Minibinder substitutions against a Gordonia TY-Chap domain protein

The target is a TY-Chap N-terminal domain-containing protein from Gordonia.

Target sequence: MTTSPEQIITDTWRDFTEDLAARLGDLAPGRFDFLEAFRASDRLQLITFRATKPGRIRCTIADDALGDDGHSDAALTSAGFRHLPSRREHVLDITRHQHGVTAVHCIRLLRETWDIPFPTFLLLRDACRTATPFADHAPLYSAATKRHLWAVPDLED

Starting binder sequence: KKMTKKEEALELLKEKGYSDPFARAVVAFLFFFKDKLTEEEFEAFVEQMFKKYKEPFEIVFNAFNQ

Folding the sequences together gives this model.
Amino acid sequence: MTTSPEQIITDTWRDFTEDLAARLGDLAPGRFDFLEAFRASDRLQLITFRATKPGRIRCTIADDALGDDGHSDAALTSAGFRHLPSRREHVLDITRHQHGVTAVHCIRLLRETWDIPFPTFLLLRDACRTATPFADHAPLYSAATKRHLWAVPDLED
Amino acid sequence: KKMTKKEEALELLKEKGYSDPFARAVVAFLFFFKDKLTEEEFEAFVEQMFKKYKEPFEIVFNAFNQ
């Protein structure tokens, strides 16, 4: 099957978006996930998703994850985030029914504001407020998407 | 057992100072496309990616072609 690189990128981001949407739809009260990017020398936490009560989710982007240009602020405003200057955060409060459109907006930010080229550079990590955060969950690409997005094929010479 | 081309690329990236998770992300990205594109299409794709992430992609591409 012949598929262009652009179509492969588009399809892979669509699959990642669907996985994120499903994860947000299932996020239990008292738990939260955060989306991190693998950068050259560090990991940067980009977006935190917190279930604040049944049916409600707060998406948070710290100002420190953004550049100081107006394009980042405009992109967040366009996605529905509001700036909380005293907290140095941008926040978006959604109902659980909005998880699909919210995932789409988040992916657009990843691709266009943070210039993430492909989902292999991302990790969606679950954290529990009081439990070992990694005991119950794997990175986004290790459970649902790992074989699709993270796994490096075994190639023998 | 000799190193695969993927393992060689990972080691070269880490020698240049890139973190292990980032190096794995770059290798996974390029090999994902390598498996799905013709050699000509893959070379054109990698050339475009050089414009954005020149050094890491150049390291993996060169290791692949040795």

All structures and effects on binding described here are computed, not measured, and may be mistaken.

1. What does P21D do near the start of the binder's second helix? Prediction: It is expected to enhance affinity. The proline rests against target F38, and aspartate keeps that contact while adding a salt bridge to target R43. Pairing an acid with this arginine is the likely source of the gain. The variant becomes the working design.

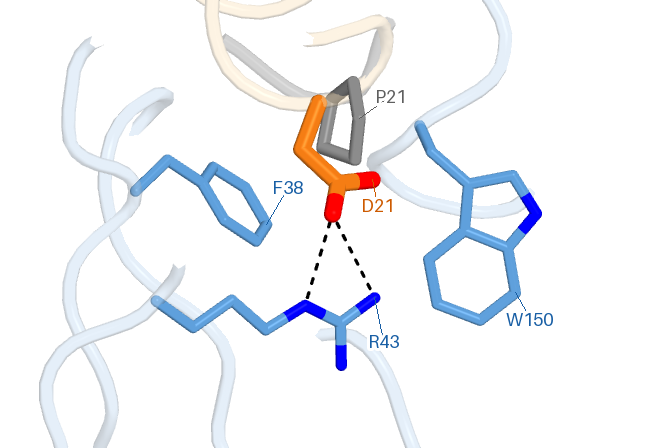
P21D beside target F38, R43 and W150, with the old side chain in gray, the new one in orange and target residues in blue. Dashes in these pictures mark polar contacts in a single prediction; the description keeps to bonds found in a majority of the models.

2. How does S19L + F22Y fare? Prediction: It ranks far lower, with no reliable bound structure, and is dropped. Binder S19, in a loop, hydrogen bonds to the backbone of target R39 and A40, while F22 lies against R39, A40 and F121. Leucine may disrupt that polar loop contact, but this pair alone cannot show which substitution is responsible.

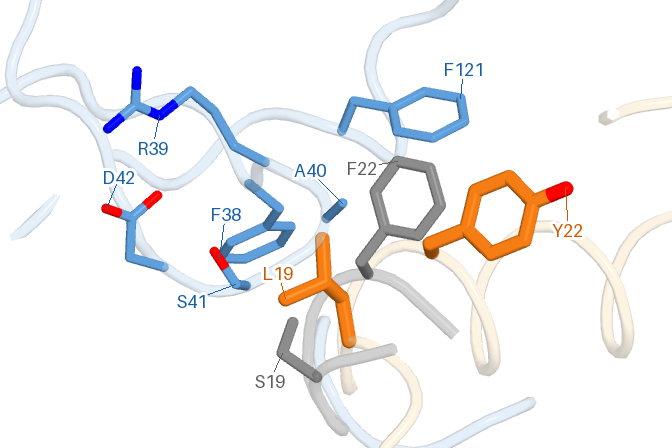
S19L + F22Y laid onto the earlier design's pose, with target F38, R39, A40, S41, D42 and F121.

3. What follows from L37P + E41K, in the loop after helix 2 and in helix 3? Prediction: The pair underperforms in silico and is set aside. Binder L37 touches target P5 and E41 grazes target T2, but neither replacement holds a lasting contact. The binder shifts, and although its F57 reaches target F121, its F33 leaves target I9 and F118. Weaker hydrophobic packing at this end may explain the decline.

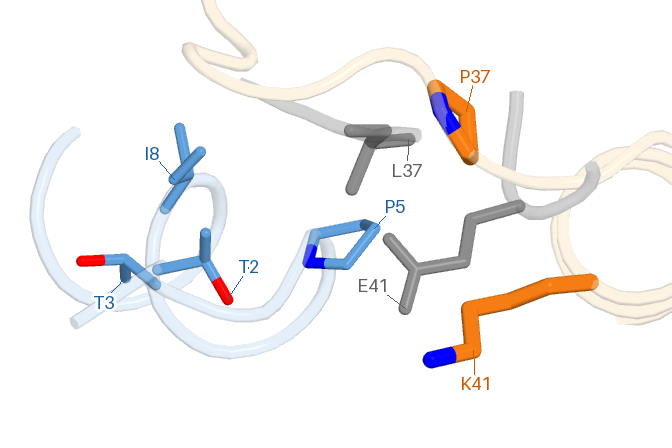
L37P + E41K with target T2, T3, P5 and I8.

4. What is the effect of E7Q + F22Y? Prediction: The variant scores above the working design and replaces it. Tyrosine keeps the phenylalanine's contacts with target R39, A40 and F121. Q7, in helix 1, brushes target E156, so removing a negative charge near the target's acidic tail may help. Binder L10 and R24 also gain contact with target L155, and A28 with P153. Neither substitution can be credited alone, but the tolerance of Y22 casts suspicion on S19L in variant 2.

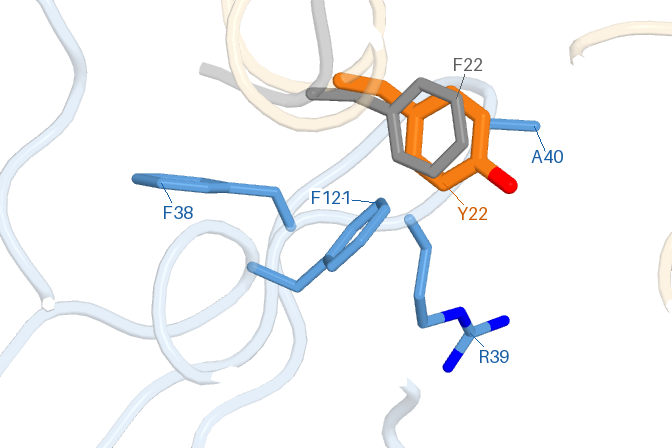
F22Y with target F38, R39, A40 and F121.

5. How does F32Y + E41Q compare? Prediction: It ranks about level, so the working design stays. Binder F32, in helix 2, meets target I8, F118 and L149, and tyrosine retains I8 and F118. Q41 skims target T2 through P5, where the glutamate has no persistent partner. These small changes at the edge appear to matter little.

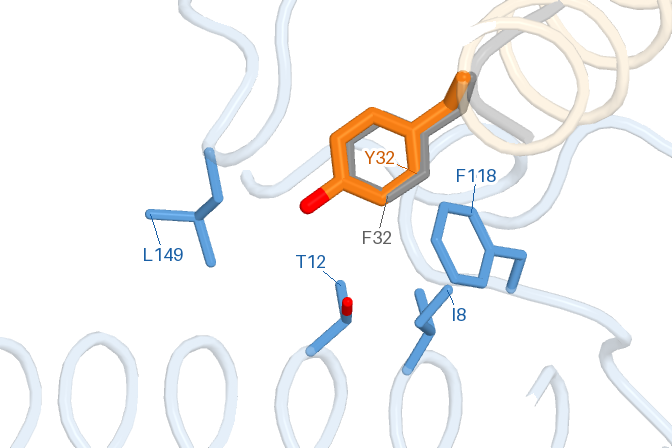
F32Y with target I8, T12, F118 and L149.

6. What happens with K6V + F29K? Prediction: Affinity is expected to fall sharply, and no dependable complex emerges, so neither is kept. Binder K6 touches target L155, and F29 sits against target P117, F118 and F121. A charged lysine is a poor match for that nonpolar patch and is the likelier cause, though K6V may contribute.

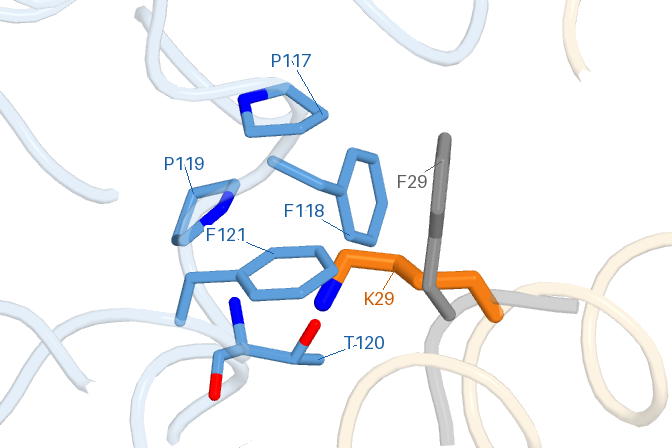
F29K laid onto the earlier design's pose, with target P117, F118, P119, T120 and F121.

7. Where does Y18H + Y53W rank? Prediction: It falls below the working design and is discarded. Binder Y18, in the loop before helix 2, leans on target A40, which the smaller histidine only grazes. Tryptophan at 53 keeps the tyrosine's contact with target P117, while binder A28 loses target P153. Reduced coverage of A40 is one possible cause, but the substitutions are not separated.

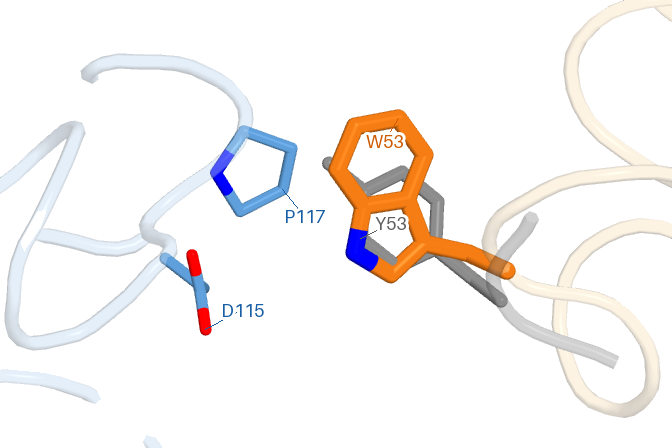
Y53W with target D115 and P117.

8. What does F32H do by itself? Prediction: Affinity is expected to stay about the same, and F32 is retained. Histidine gives up target I8 but still meets F118 and L149. This position seems able to take a smaller, more polar ring at little cost.

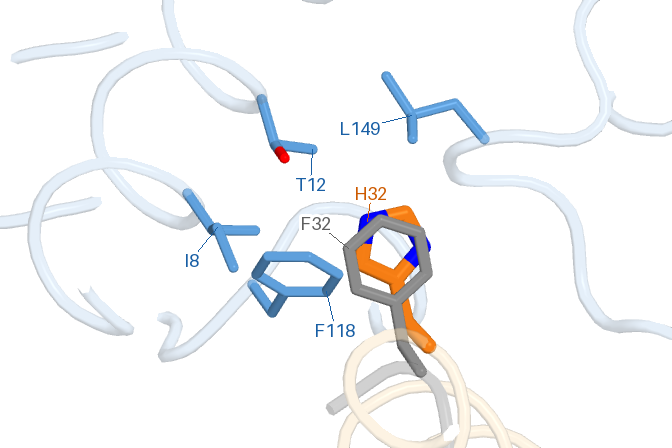
F32H with target I8, T12, F118 and L149.

9. How does the binder respond to D21N + F29I? Prediction: It scores far below the working design, with no credible placement on the target, and the pair is dropped. Asparagine lacks the charge for the salt bridge to target R43. Isoleucine is hydrophobic but may not span target P117, F118 and F121 as the flat ring does. The starting design docks without that salt bridge, which makes F29I the stronger suspect.

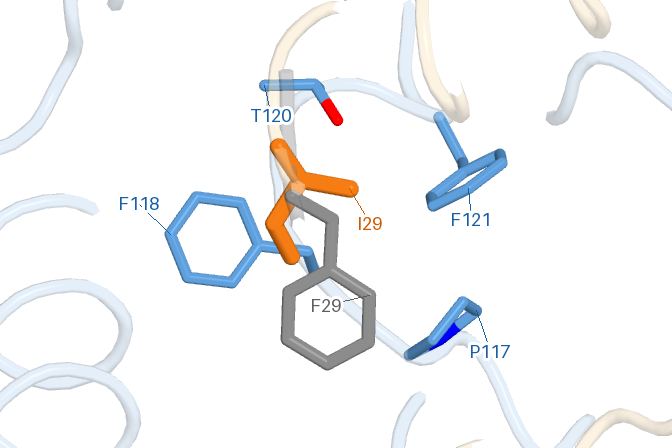
F29I with target P117, F118, T120 and F121.

10. What comes of D21S + F33A? Prediction: The variant underperforms badly in silico, yields no trustworthy complex and is rejected. Serine also removes the charge facing target R43. Binder F33 covers target P5, I8, I9 and F118, a hydrophobic surface that alanine is probably too small to fill. The two losses cannot be weighed separately.

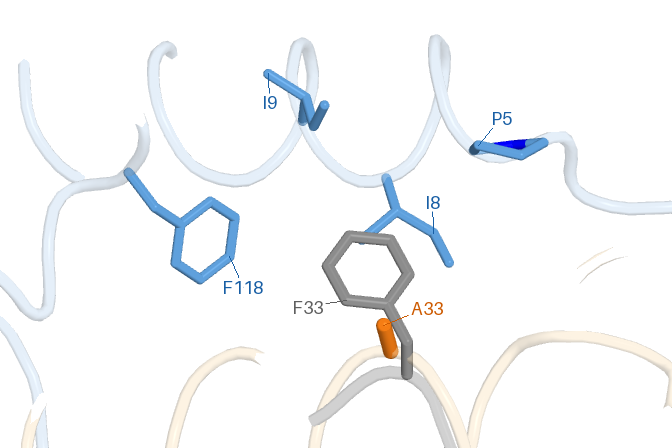
F33A with target P5, I8, I9 and F118.

11. What does R24E + A25M do within helix 2? Prediction: It is expected to reduce affinity and is not carried forward. Glutamate loses the arginine's contacts with target V152 and L155. Methionine keeps target F121 and reaches F38, but the backbone hydrogen bond from position 25 to target T120 disappears. As the binder moves, its F45 gains target I9, but L10 leaves L155 and S19 loses its hydrogen bonds to R39 and A40. The larger side chain at 25 may be pushing the helix out of place.

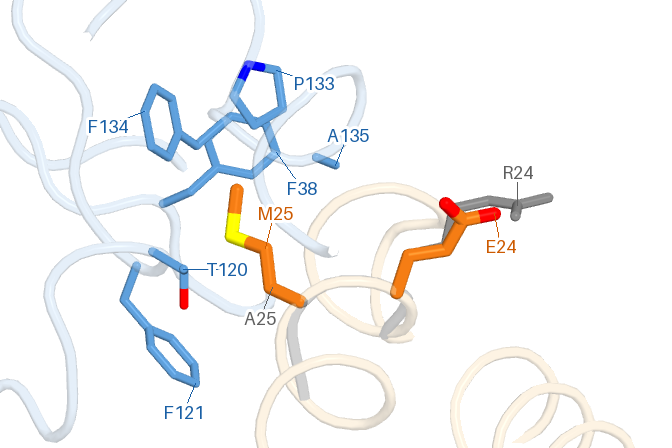
R24E + A25M, with the old binder laid onto the new pose and target F38, T120, F121, P133, F134 and A135 drawn.

12. How does A28L + K36R perform? Prediction: The ranking hardly moves, and the working design is unchanged. Binder A28 touches target T120 and P153, whereas leucine meets W150 instead. Arginine at 36 loses the lysine's contact with target I8, and binder R24 leaves target V152. The new hydrophobic contact and these losses may cancel out.

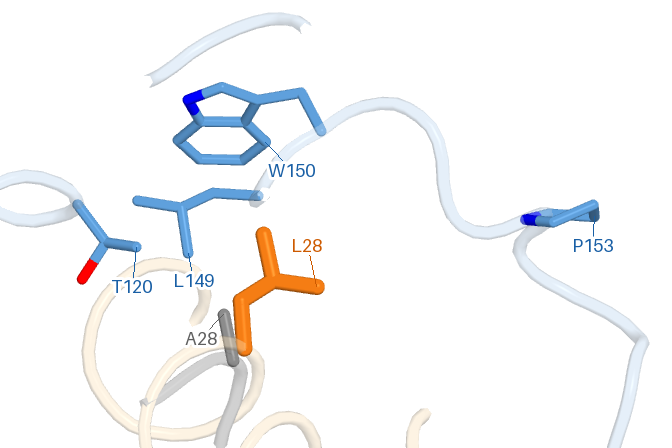
A28L with target T120, L149, W150 and P153.

13. What about V27I + F32Y? Prediction: It performs on a par with the working design and is not adopted. Neither valine nor isoleucine at 27 consistently touches the target here. Y32 keeps target I8 and F118 and exchanges L149 for W150. Binder L10 and R24 release the target's tail at little apparent cost, suggesting that those contacts are dispensable.

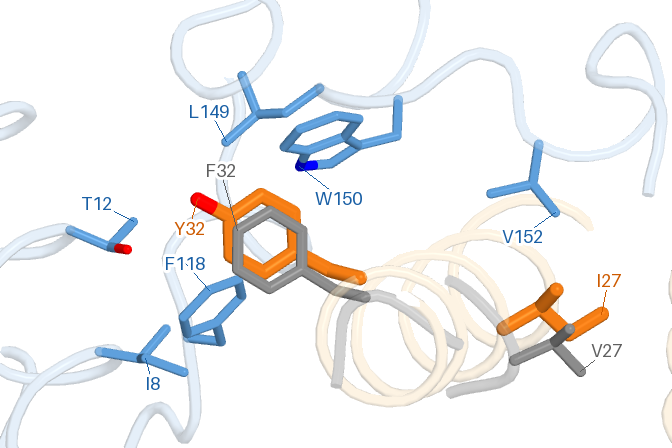
V27I + F32Y with target I8, T12, F118, L149, W150 and V152.

14. What results from Y18Q + L37V, both in loops? Prediction: The pair ranks lower and is left behind. Glutamine makes only slight contact with target A40, while valine still reaches target P5. Binder F45 gains target I9, but L10 loses L155 and the S19 hydrogen bonds to R39 and A40 vanish. As in variant 7, replacing Y18 may loosen this loop's hold, although L37V could share the blame.

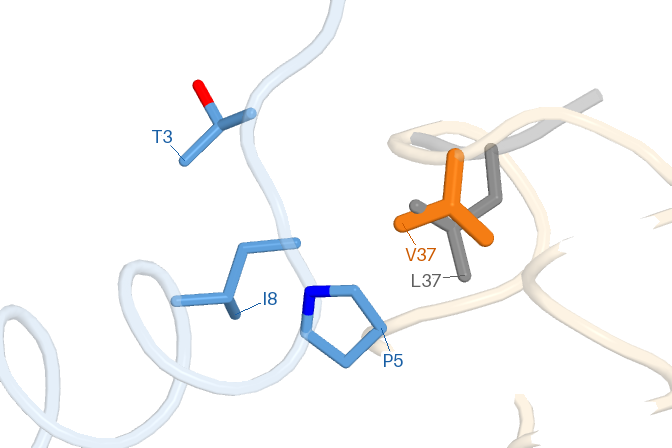
L37V with target T3, P5 and I8.

15. How does D20P + F32Y turn out? Prediction: No clear change in affinity is expected, so the working design stands. Position 20, at the start of helix 2 where proline is often tolerated, has no regular target partner before or after. Y32 again holds target I8 and F118 without L149. Binder L10 and R24 once more let go of the target's tail with no evident penalty.

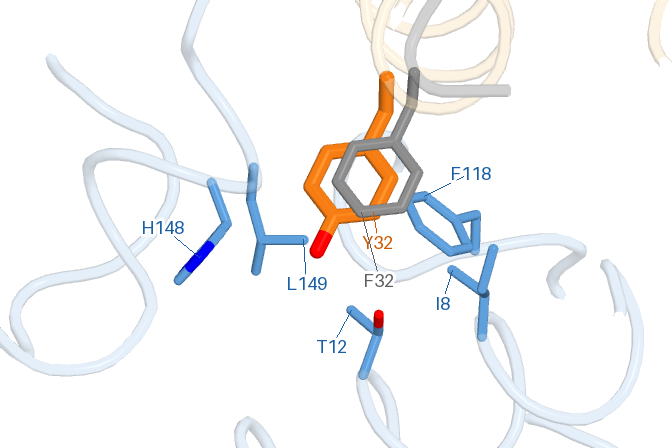
F32Y with target I8, T12, F118, H148 and L149.

16. What is the outcome of A28L + F33L? Prediction: The variant outperforms the working design in silico and takes its place. L28 reaches target T120, K146, L149 and W150, while L33 keeps only I8 from the phenylalanine's patch. The binder repositions, so that its T4 touches target D154, its K5 backbone hydrogen bonds to D154, and its K6 meets W150. The tail contacts of binder L10 and R24 with L155 are lost. Since A28L brings no net gain alongside K36R, the benefit may depend on the smaller residue at 33 letting L28 settle in.

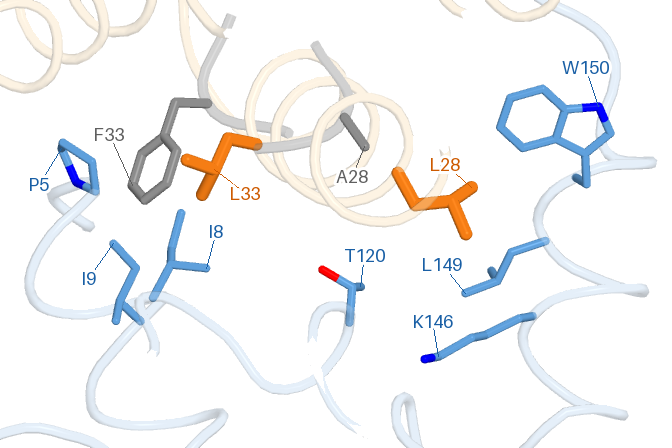
A28L + F33L with target P5, I8, I9, T120, K146, L149 and W150.

17. How does Y18L + F45H affect the complex? Prediction: A large reduction in affinity is expected, and the pair is not kept. Leucine still contacts target A40. Binder F45, in helix 3, covers target P5 and I9, but histidine holds only P5. The binder shifts, and its T4, K5 and K6 lose their contacts with target D154 and W150. A polar ring may suit this hydrophobic spot poorly, though every variant replacing Y18 also ranks lower.

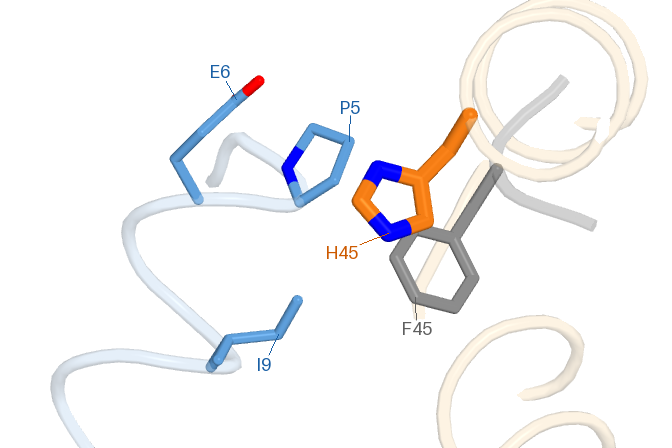
F45H with target P5, E6 and I9.

18. What does F32L + F64I do? Prediction: It scores below the working design and is set aside. Binder F32 now touches target I8, F118 and L140, whereas leucine meets F118 and W150. Binder K5 loses its hydrogen bond to target D154, and K6 parts from W150 and V152. Given the tolerance of tyrosine and histidine, position 32 may prefer a ring. Position 64, in helix 4, stays off the interface, but F64I could affect the binder's own fold.

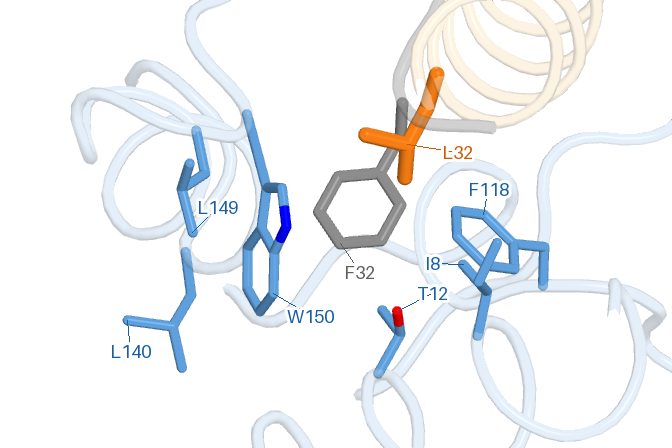
F32L with target I8, T12, F118, L140, L149 and W150.

The best design overall is variant 16, which carries E7Q + P21D + F22Y + A28L + F33L. It ranks far above the starting design, and its interface is predicted with confidence.

Final binder sequence: KKMTKKQEALELLKEKGYSDDYARAVVLFLFFLKDKLTEEEFEAFVEQMFKKYKEPFEIVFNAFNQ

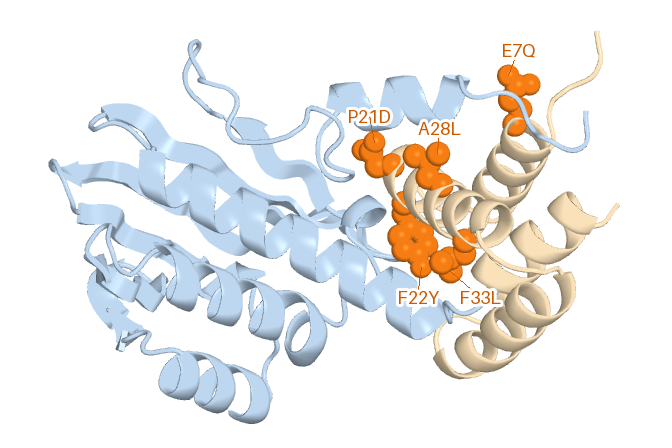
The whole final complex, with the target in pale blue, the binder in pale orange and side chains that differ from the start as orange spheres.

What does this target want from a binder? The predictions favor a largely hydrophobic helix 2 laid across target F118, T120 and F121. That means phenylalanine at binder 29, phenylalanine or tyrosine at 22, and a small residue at 25, whose backbone hydrogen bonds to T120. L28, paired with L33, extends the contact to target L149 and W150. Position 32 accepts several aromatic rings, while L33, L37 and F45 provide nonpolar cover for target P5, I8 and I9.

Around this core, the predictions favor an acid at binder 21 facing target R43, the only gain traced to a single substitution. They also favor keeping Y18 and S19 in the loop beside target A40. In the final model, binder K52 and K6 form salt bridges with target D115 and D154, K6 also hydrogen bonds to the backbone of L149, W150 and V152, and Y53 meets P117 and the backbone of D115.

The changes to avoid, all inferred from paired substitutions, are lysine or isoleucine at 29, alanine at 33, bulk at 25, leucine at 19, histidine at 45, proline or valine at 37, and replacement of Y18.